RelE is the toxin of a bacterial toxin–antitoxin system. Its sequence is: MEIKPYSIDFLEDVVEKDLAALPVTIESRIGKAIQARLRINPDKLGKPLSYKLKGYFSLRVGDYRIIYRIEIPEHKVLITAVGHRKEIYKRCKIVQF

The binder is an antibody Fv that starts as: VH: QVQLQESGPGLVKPSETLSLTCTVSGFKNLFNILHWVRQAPGKGLEWLGVIALYGEPYYNTPFTSRLTISVDTSKNQFSLKLSSVTAADTAVYYCAREKNYYFEHWGQGTLVTVSS VL: EIVLTQSPDFQSVTPKEKVTITCRASQSIDTDLHWYQQKPDQSPKLLIKHASTLQSGIPSRFSGSGSGTDFTLTINSLEAEDAATYYCQQSSTYPFTFGQGTKLEIK

Computed backbone of the complex, before any changes:
């Protein structure tokens, strides 16, 4: 029996702002990384984050990062931010509780 | 608003290749996940396979040798090719957009008849 | 692959009656079961997702229940417009599969 890929979901701001701002070549690389890594092994292929971002993961795609959570009951990856490594962690502090 | 439209020839000769396209409009999303489902006249729904934008296809077992599902990312256009068709392949062919493993949006379907 | 068996295959029903359609999976699929309505010459329409969650815009007379192997779609007070064929679909494993369908007609 073959295990199905993880479902991928995005916060609305990621779709409207983060992804819309990407160059076409970076968008393609992000999409391929999501399909090849996050849909298959999101817990093993991403780096768990700590401290203020505990419970989140980061996946490296060149100079860009995909920040996400894994929602185990739903078999889902929720992407909460995408952006350049120099800026992404500053933005993620805004979305914390 | 999301729209899906299947297109292709309505008549295909036996032993030839059935070729369809599905165009997705009404939104842009890195994660269009498109499934193909068919329905023979008077029969139930049959799942053929799936492809995600930037992903690899997965095919239902009976079709692995005859079915090719692909995507042109620049056109947001999904394609289905089924080779070596017979009368058993006569059906309405649907494309359907997945959200969280269920089919939220369906095209209106296109009938393909396999006949001499 | 996971086989879904619906019951009944066909049912003729009087308006305002309660209708129950069942779907049985050949192995546990937790709540990875979805229900569709298909009227003649139309595409399927999603009714219920994840066994029991009503899709937006679907009348509240439709409800779903079940987990594991046994699932139920209920139409609490049937209306004439509910004449259609109903399908369950599992998403626990590839390949995704559909039940054989249940046709409802109005008396």
């Amino acid at each position: 029996m073959e295990i199905k890929p993880y479902s991928i979901d995005f916060l609305e701001d990621v779709v409207e702002k983060d992804l819309a701002a990407l160059p076409v070549t970076i968008e393609s690389r992000i999409g391929k990384a999501i399909q090849a890594r996050l849909r298959i092994n999101p817990d093993k292929l991403g780096k768990p984050l700590s401290y203020k971002l505990k419970g989140y993961f980061s996946l490296r795609v060149g100079d860009y990062r995909i920040i996400y959570r894994i929602e185990i009951p739903e078999h889902k990856v929720l992407i909460t931010a995408v952006g350049h490594r120099k800026e992404i962690y500053k933005r993620c502090k805004i979305v914390q509780f | 608003q999301v729209q899906l439209q299947e297109s292709g020839p309505g008549l295909v000769k036996p032993s030839e290749t059935l070729s369809l396209t599905c165009t997705v409009s009404g939104f842009k999303n890195l994660f269009n996940i498109l499934h193909w489902v068919r329905q023979a006249p008077g029969k139930g729904l049959e799942w053929l396979g799936v492809i995600a934008l930037y992903g690899e296809p997965y095919y239902n077992t009976p079709f692995t040798s005859r079915l090719t599902i692909s995507v042109d990312t620049s056109k947001n256009q999904f394609s289905l090719k089924l080779s070596s068709v017979t009368a058993a392949d006569t059906a309405v062919y649907y494309c359907a957009r997945e959200k969280n493993y269920y089919f939220e949006h369906w095209g209106q379907g296109t009938l393909v008849t396999v006949s001499s | 692959e996971i086989v879904l068996t619906q019951s009944p295959d066909f049912q003729s029903v009087t308006p305002k009656e309660k209708v129950t359609i069942t779907c049985r999976a050949s192995q546990s699929i937790d709540t990875d079961l979805h229900w569709y309505q298909q009227k003649p010459d139309q595409s399927p329409k999603l009714l219920i997702k994840h066994a029991s969650t009503l899709q937006s815009g679907i009348p509240s007379r439709f409800s779903g229940s079940g987990s594991g192997t046994d699932f139920t779609l209920t139409i609490n007070s049937l209306e004439a417009e509910d004449a259609a064929t109903y399908y369950c679909q599992q998403s626990s494993t590839y390949p995704f599969t559909f039940g054989q369908g249940t046709k409802l007609e109005i008396k």

The site on RelE has two parts. One is a helical face that includes Leu19, Glu27, Gly31, Lys32, Gln35 and Arg39. The other is the N-terminal stretch from Met1 to Phe10, together with nearby His75. At the start, CDR-H1 and CDR-H2 cover the helical face, while CDR-H3 and VL engage the N-terminal stretch.

Binder residues are marked VH or VL, and unmarked residues belong to RelE. Numbering runs sequentially along each chain and follows no antibody scheme. Every complex here is a computed model, and every outcome is a prediction drawn from such models.

## Round 1: VL 92

Swapping VL serine 92 to tryptophan makes predicted affinity fall sharply. The serine, in CDR-L3, only grazes Lys4, and the variant cannot be placed reliably on the target. A bulky indole may crowd the spot where VL Asp32 and VL Ser91 hold that lysine.

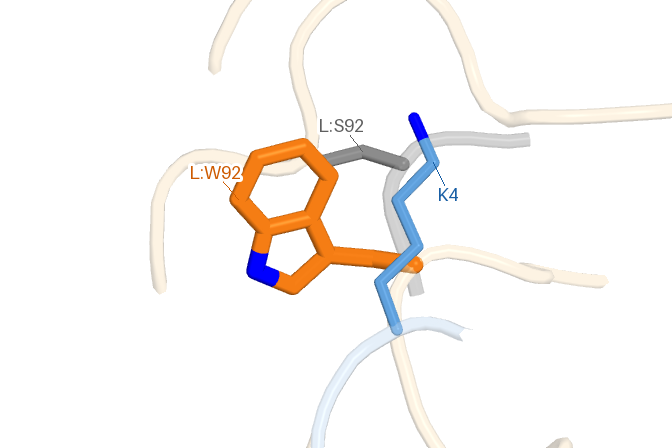
VL serine 92 to tryptophan beside Lys4, with the old side chain gray, the new one orange and the target's residues blue. The close-ups each come from a single predicted structure, whose polar contacts are dashed; only those that persist from model to model count as bonds in the text.

## Round 2: VH 54 and 101

With VH tyrosine 54 to arginine and VH tyrosine 101 to phenylalanine, the design greatly underperforms the start in silico. VH Tyr54 lies against Ser28, Gly31 and Lys32, while VH Tyr101 hydrogen-bonds to the backbone of Pro5, Ser7 and His75. Phenylalanine lacks the hydroxyl, and arginine brings positive charge near Lys32. Either could hurt, but no dependable complex emerges.

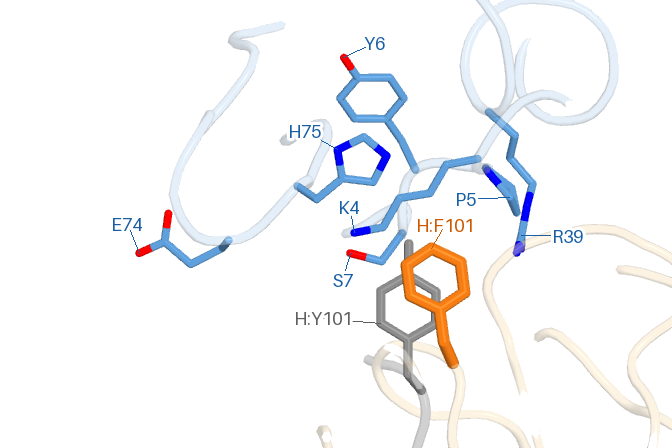
VH tyrosine 101 to phenylalanine among Lys4, Pro5, Ser7 and His75.

## Round 3: VH 58

The swap is VH tyrosine 58 to proline, and predicted affinity decreases steeply. The tyrosine rests against Glu2, whereas the variant's position is uncertain. Proline removes the aromatic surface and may also distort the CDR-H2 backbone.

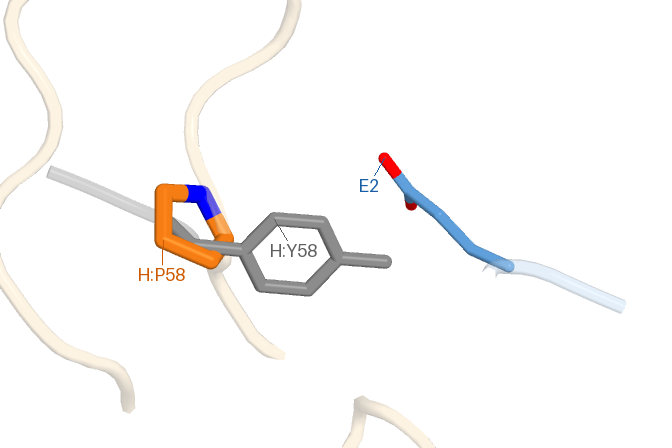
VH tyrosine 58 to proline near Glu2, overlaid on the earlier pose.

## Round 4: VH 30 and VL 94

Pairing VH leucine 30 to histidine with VL tyrosine 94 to valine brings a large fall in predicted affinity. The leucine contacts Leu19 and Glu27, and the tyrosine covers Pro5. The variant has no trustworthy pose, and neither swap can be blamed alone. The start remains the running best.

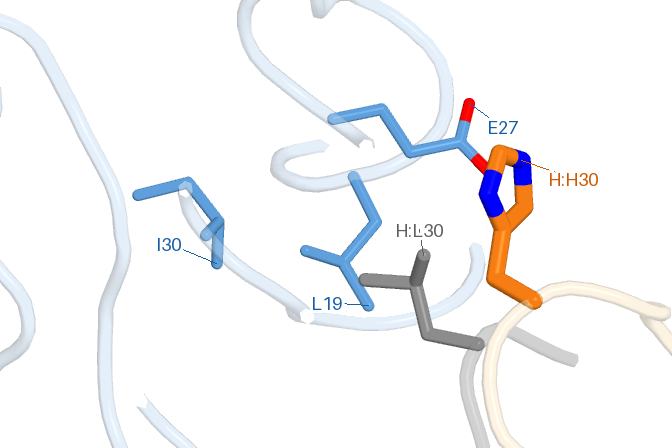
VH leucine 30 to histidine near Leu19, Glu27 and Ile30, overlaid on the earlier pose.

## Round 5: VH 29 and 33

This round combines VH asparagine 29 to isoleucine with VH isoleucine 33 to valine, and predicted affinity rises. VH Asn29 has no steady contact, while its replacement brushes Gln35. VH Val33 keeps a faint contact with Arg39 and also grazes Gln35.

The larger changes are nearby. VH Lys28 gains a salt bridge to Glu27, and the VH Leu30 backbone gains a hydrogen bond to Gln35, although VH Leu30 leaves Leu19 and VH Tyr54 leaves Ser28. The pair probably reseats CDR-H1, and both swaps are carried forward.

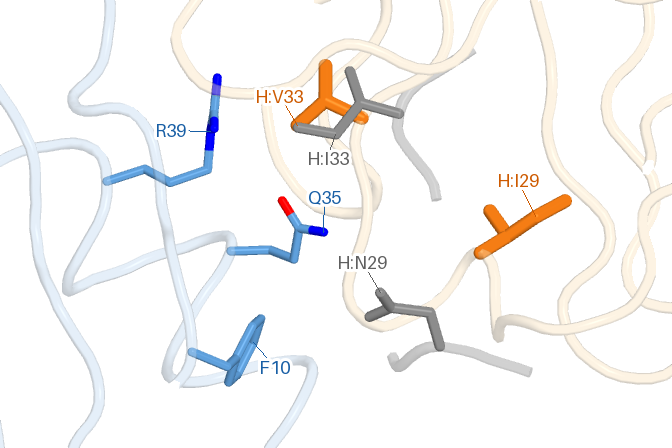
VH asparagine 29 to isoleucine and VH isoleucine 33 to valine, with Phe10, Gln35 and Arg39.

## Round 6: VH 31 and VL 91

A variant carrying VH phenylalanine 31 to valine and VL serine 91 to tryptophan underperforms the running best in silico by a wide margin. VH Phe31 nestles among Phe10, Leu19, Glu27, Ile30, Gly31 and Ile34, and the VL Ser91 backbone hydrogen-bonds to Lys4. No reliable complex is found. Valine may underfill the largely nonpolar patch, tryptophan may crowd Lys4, or both.

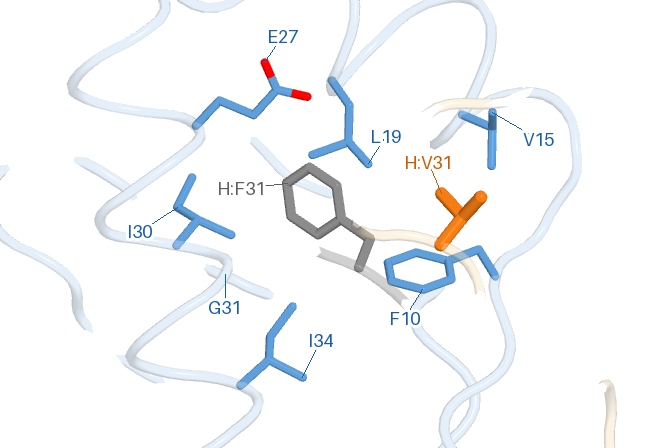
VH phenylalanine 31 to valine among Phe10, Leu19, Ile30 and Ile34.

## Round 7: VH 28

After the swap of VH lysine 28 to leucine, predicted affinity falls steeply. The lysine lies along Glu27 and forms a salt bridge with it. Leucine cannot pair with a carboxylate, which plausibly explains why the model finds no convincing placement.

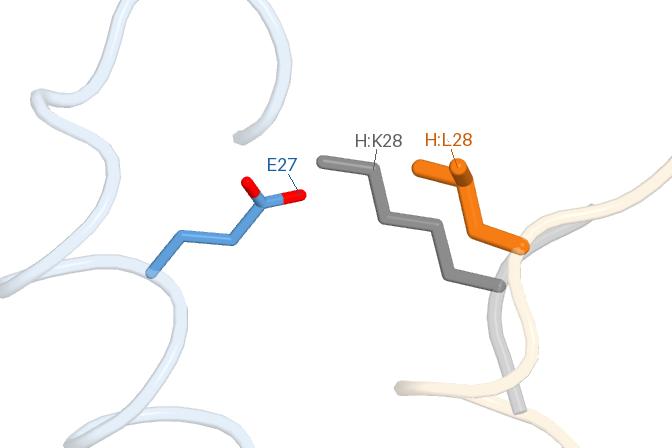
VH lysine 28 to leucine beside Glu27.

## Round 8: VH 30 and VL 93

VH leucine 30 to lysine comes with VL threonine 93 to serine, and predicted affinity decreases greatly. VH Leu30 sits against Glu27 and Gly31, with its backbone bonded to Gln35, while VL Thr93 only skims Met1. The variant's pose is too uncertain to reveal new contacts.

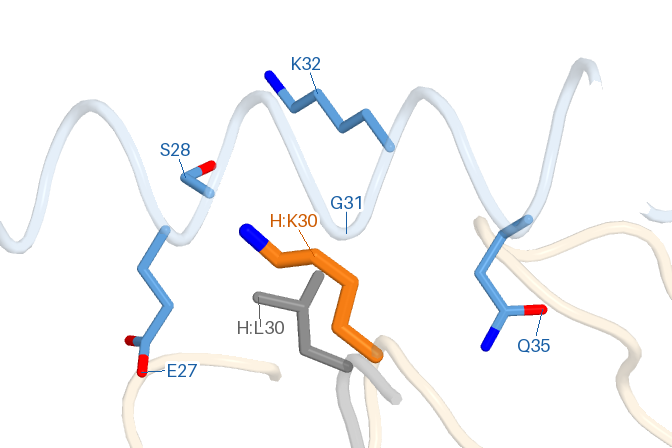
VH leucine 30 to lysine near Glu27, Gly31 and Gln35, overlaid on the earlier pose.

## Round 9: VH 30

Made alone, VH leucine 30 to lysine greatly underperforms in silico. Again there is no credible pose, so this swap is enough to cause a large loss without the VL change. Although Glu27 offers an opposite charge, the helix surface at Gly31 seems to prefer a compact nonpolar side chain.

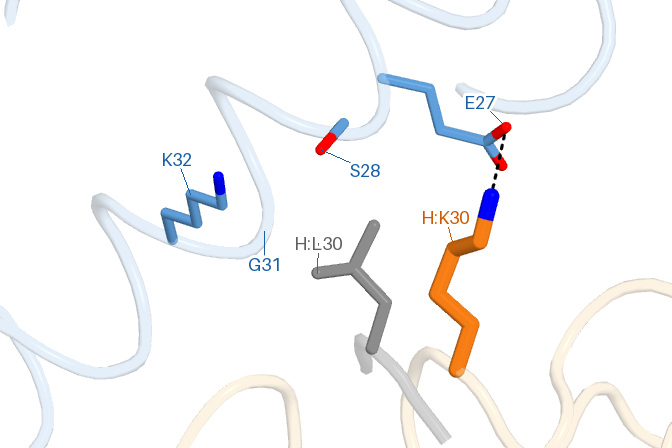
VH leucine 30 to lysine with Glu27, Ser28, Gly31 and Lys32.

## Round 10: VH 54

With VH tyrosine 54 to glutamate, predicted affinity increases. The tyrosine contacts Lys32 and Gln35, and the glutamate keeps only Lys32. Negative charge may suit that lysine, though no salt bridge is modeled. VH Glu54 joins the running best.

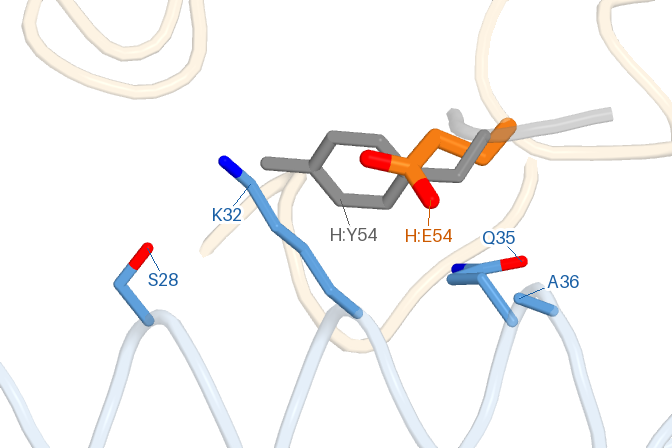
VH tyrosine 54 to glutamate near Ser28, Lys32, Gln35 and Ala36.

## Round 11: VH 33 and 53

The swaps are VH valine 33 to lysine and VH leucine 53 to glutamine, and predicted affinity falls far. The valine lightly touches Arg39, and the leucine rests on Pro5 and Ile40. Repulsion between the new lysine and Arg39 is possible, but with paired swaps and no settled pose the cause stays open.

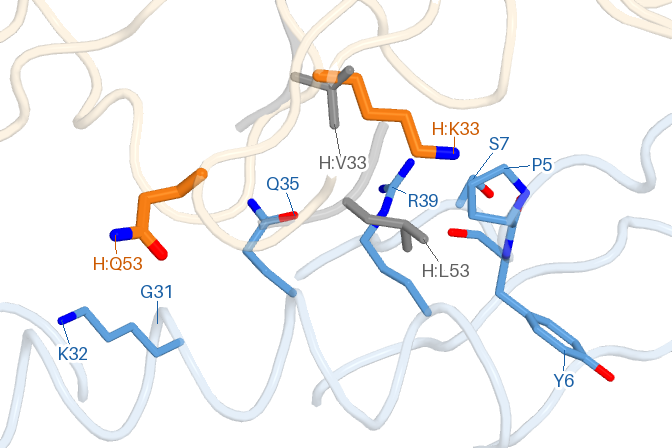
VH valine 33 to lysine and VH leucine 53 to glutamine near Pro5, Gln35 and Arg39, overlaid on the earlier pose.

## Round 12: VH 54

Changing VH glutamate 54 to tryptophan yields a design that heavily underperforms in silico. The indole reaches Ser28 and Gly31 as well as Lys32. However, VH Leu30 loses its Gly31 contact and its backbone bond to Gln35, and VH Phe31 loses Ile30. The large ring appears to win its place at the expense of CDR-H1.

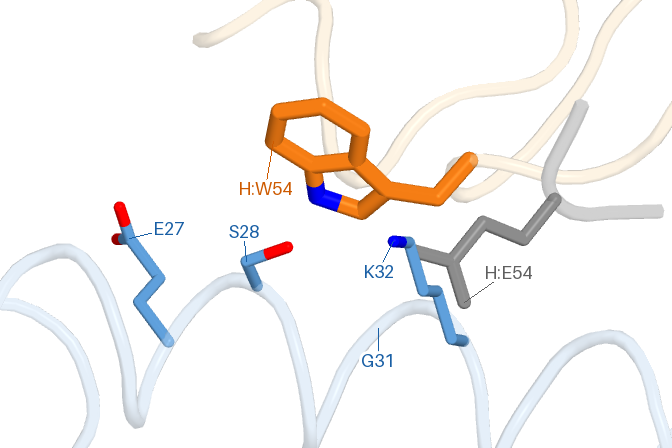
VH glutamate 54 to tryptophan near Ser28, Gly31 and Lys32, with the old binder overlaid on the new pose.

## Round 13: VH 53 and 54

When VH leucine 53 to serine accompanies VH glutamate 54 to tyrosine, predicted affinity rises sharply. The serine gives up the leucine's contacts with Pro5 and Ile40 and just brushes Gln35. The tyrosine, like the glutamate, lies against Lys32, and VH Ala52 now reaches Arg39.

Because the tyrosine is restored, this design differs from that of round 5 only by VH Ser53, which therefore earns the credit. A smaller side chain may let CDR-H2 settle closer to the helix. This becomes the running best.

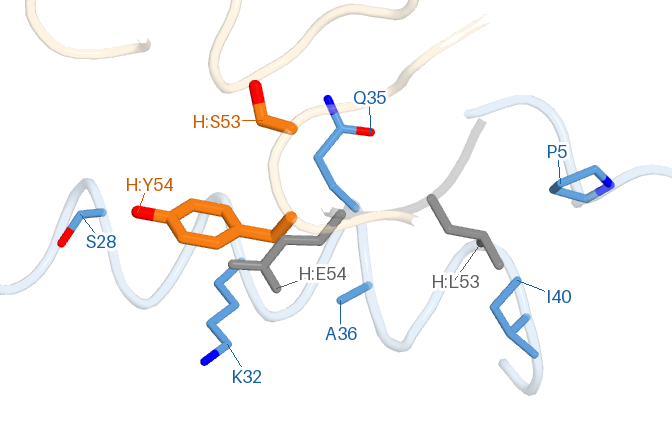
VH leucine 53 to serine and VH glutamate 54 to tyrosine, with Pro5, Lys32, Gln35 and Ile40.

## Round 14: VH 54

On swapping VH tyrosine 54 to arginine, predicted affinity decreases sharply. The side chain's contact moves from Lys32 to Ala36. VH Ala52 trades its packing against Arg39 for a backbone hydrogen bond to it, and VH Ser53 meets Ile40. Repulsion from Lys32 may push the loop into this arrangement.

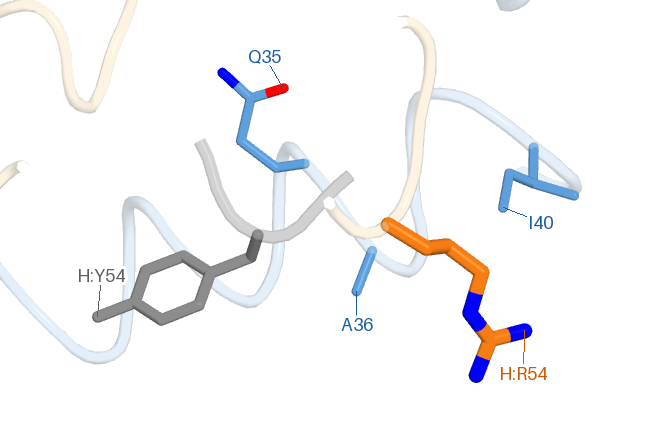
VH tyrosine 54 to arginine near Gln35, Ala36 and Ile40, with the old binder overlaid on the new pose.

## Round 15: VH 101

The variant with VH tyrosine 101 to histidine underperforms greatly in silico. Histidine still contacts Lys4 and Ser7 and bonds to the His75 backbone, but it loses the hydrogen bonds to Pro5 and Ser7 and the packing against His75. The shorter side chain probably cannot span this site, and closer contact between VH Val33 and Arg39 does not compensate.

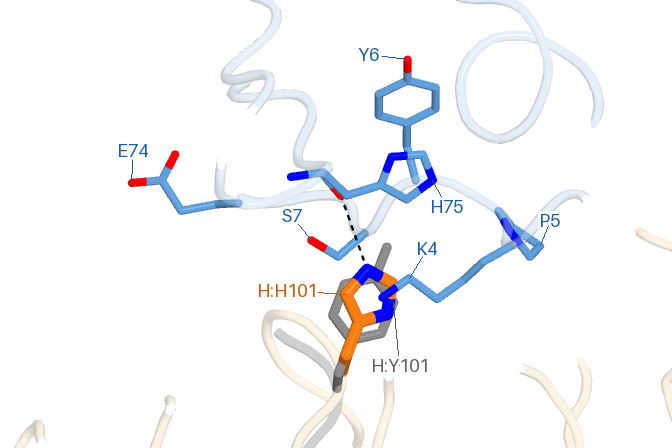
VH tyrosine 101 to histidine among Lys4, Pro5, Ser7 and His75.

## Round 16: VH 33 and 54

Together, VH valine 33 to aspartate and VH tyrosine 54 to phenylalanine make predicted affinity fall steeply. The valine skirts Gln35 and Arg39, and the tyrosine leans on Lys32. Partly burying a charge or losing the hydroxyl could be costly, but the variant gives no clear complex from which to judge.

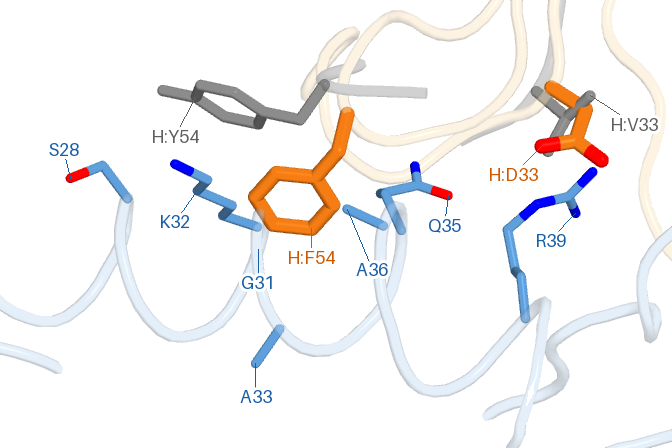
VH valine 33 to aspartate and VH tyrosine 54 to phenylalanine near Lys32, Gln35 and Arg39, overlaid on the earlier pose.

## What RelE wants from a binder

The overall best is the round 13 design, which carries VH Ile29, VH Val33 and VH Ser53 and far outperforms the start in silico. Its sequence is: VH: QVQLQESGPGLVKPSETLSLTCTVSGFKILFNVLHWVRQAPGKGLEWLGVIASYGEPYYNTPFTSRLTISVDTSKNQFSLKLSSVTAADTAVYYCAREKNYYFEHWGQGTLVTVSS VL: EIVLTQSPDFQSVTPKEKVTITCRASQSIDTDLHWYQQKPDQSPKLLIKHASTLQSGIPSRFSGSGSGTDFTLTINSLEAEDAATYYCQQSSTYPFTFGQGTKLEIK

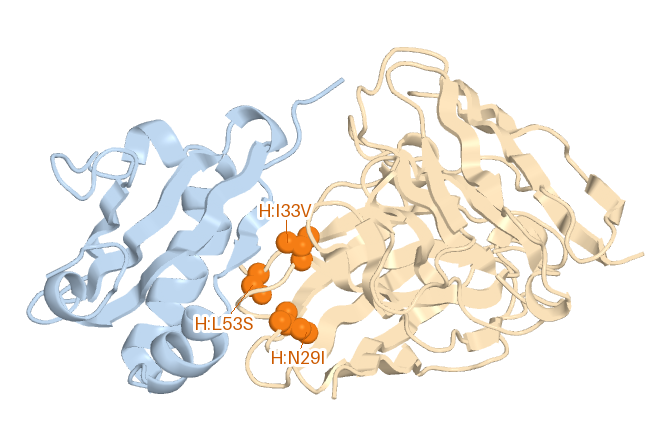
The final complex, with RelE pale blue, the binder pale orange and the side chains that differ from the start as orange spheres.

On the helical face, the predictions favor a positive charge at VH 28 to pair with Glu27 and nonpolar leucine at VH 30. The best design also keeps aromatic VH Phe31 against Phe10, Leu19 and Ile34, while the CDR-H1 backbone hydrogen-bonds to Gln35. Residues with little direct contact matter too: VH Ile29 and VH Val33 are favored as a pair, and small serine is favored over leucine at VH 53. Beside Lys32, VH 54 accepts tyrosine or glutamate. Glutamate ranks higher alongside VH Leu53 and is untested with VH Ser53.

Along the N-terminal stretch, the predictions favor tyrosine at VH 101 for its hydrogen bonds to the target backbone, and tyrosine at VH 58 against Glu2. Acidic VL Asp32 and the VL Ser91 backbone hold Lys4, and VL Tyr94 covers Pro5, though no single swap tests these positions.

The single swaps argue against leucine at VH 28, lysine at VH 30, arginine or tryptophan at VH 54, proline at VH 58, histidine at VH 101 and tryptophan at VL 92, each of which sharply lowers predicted affinity.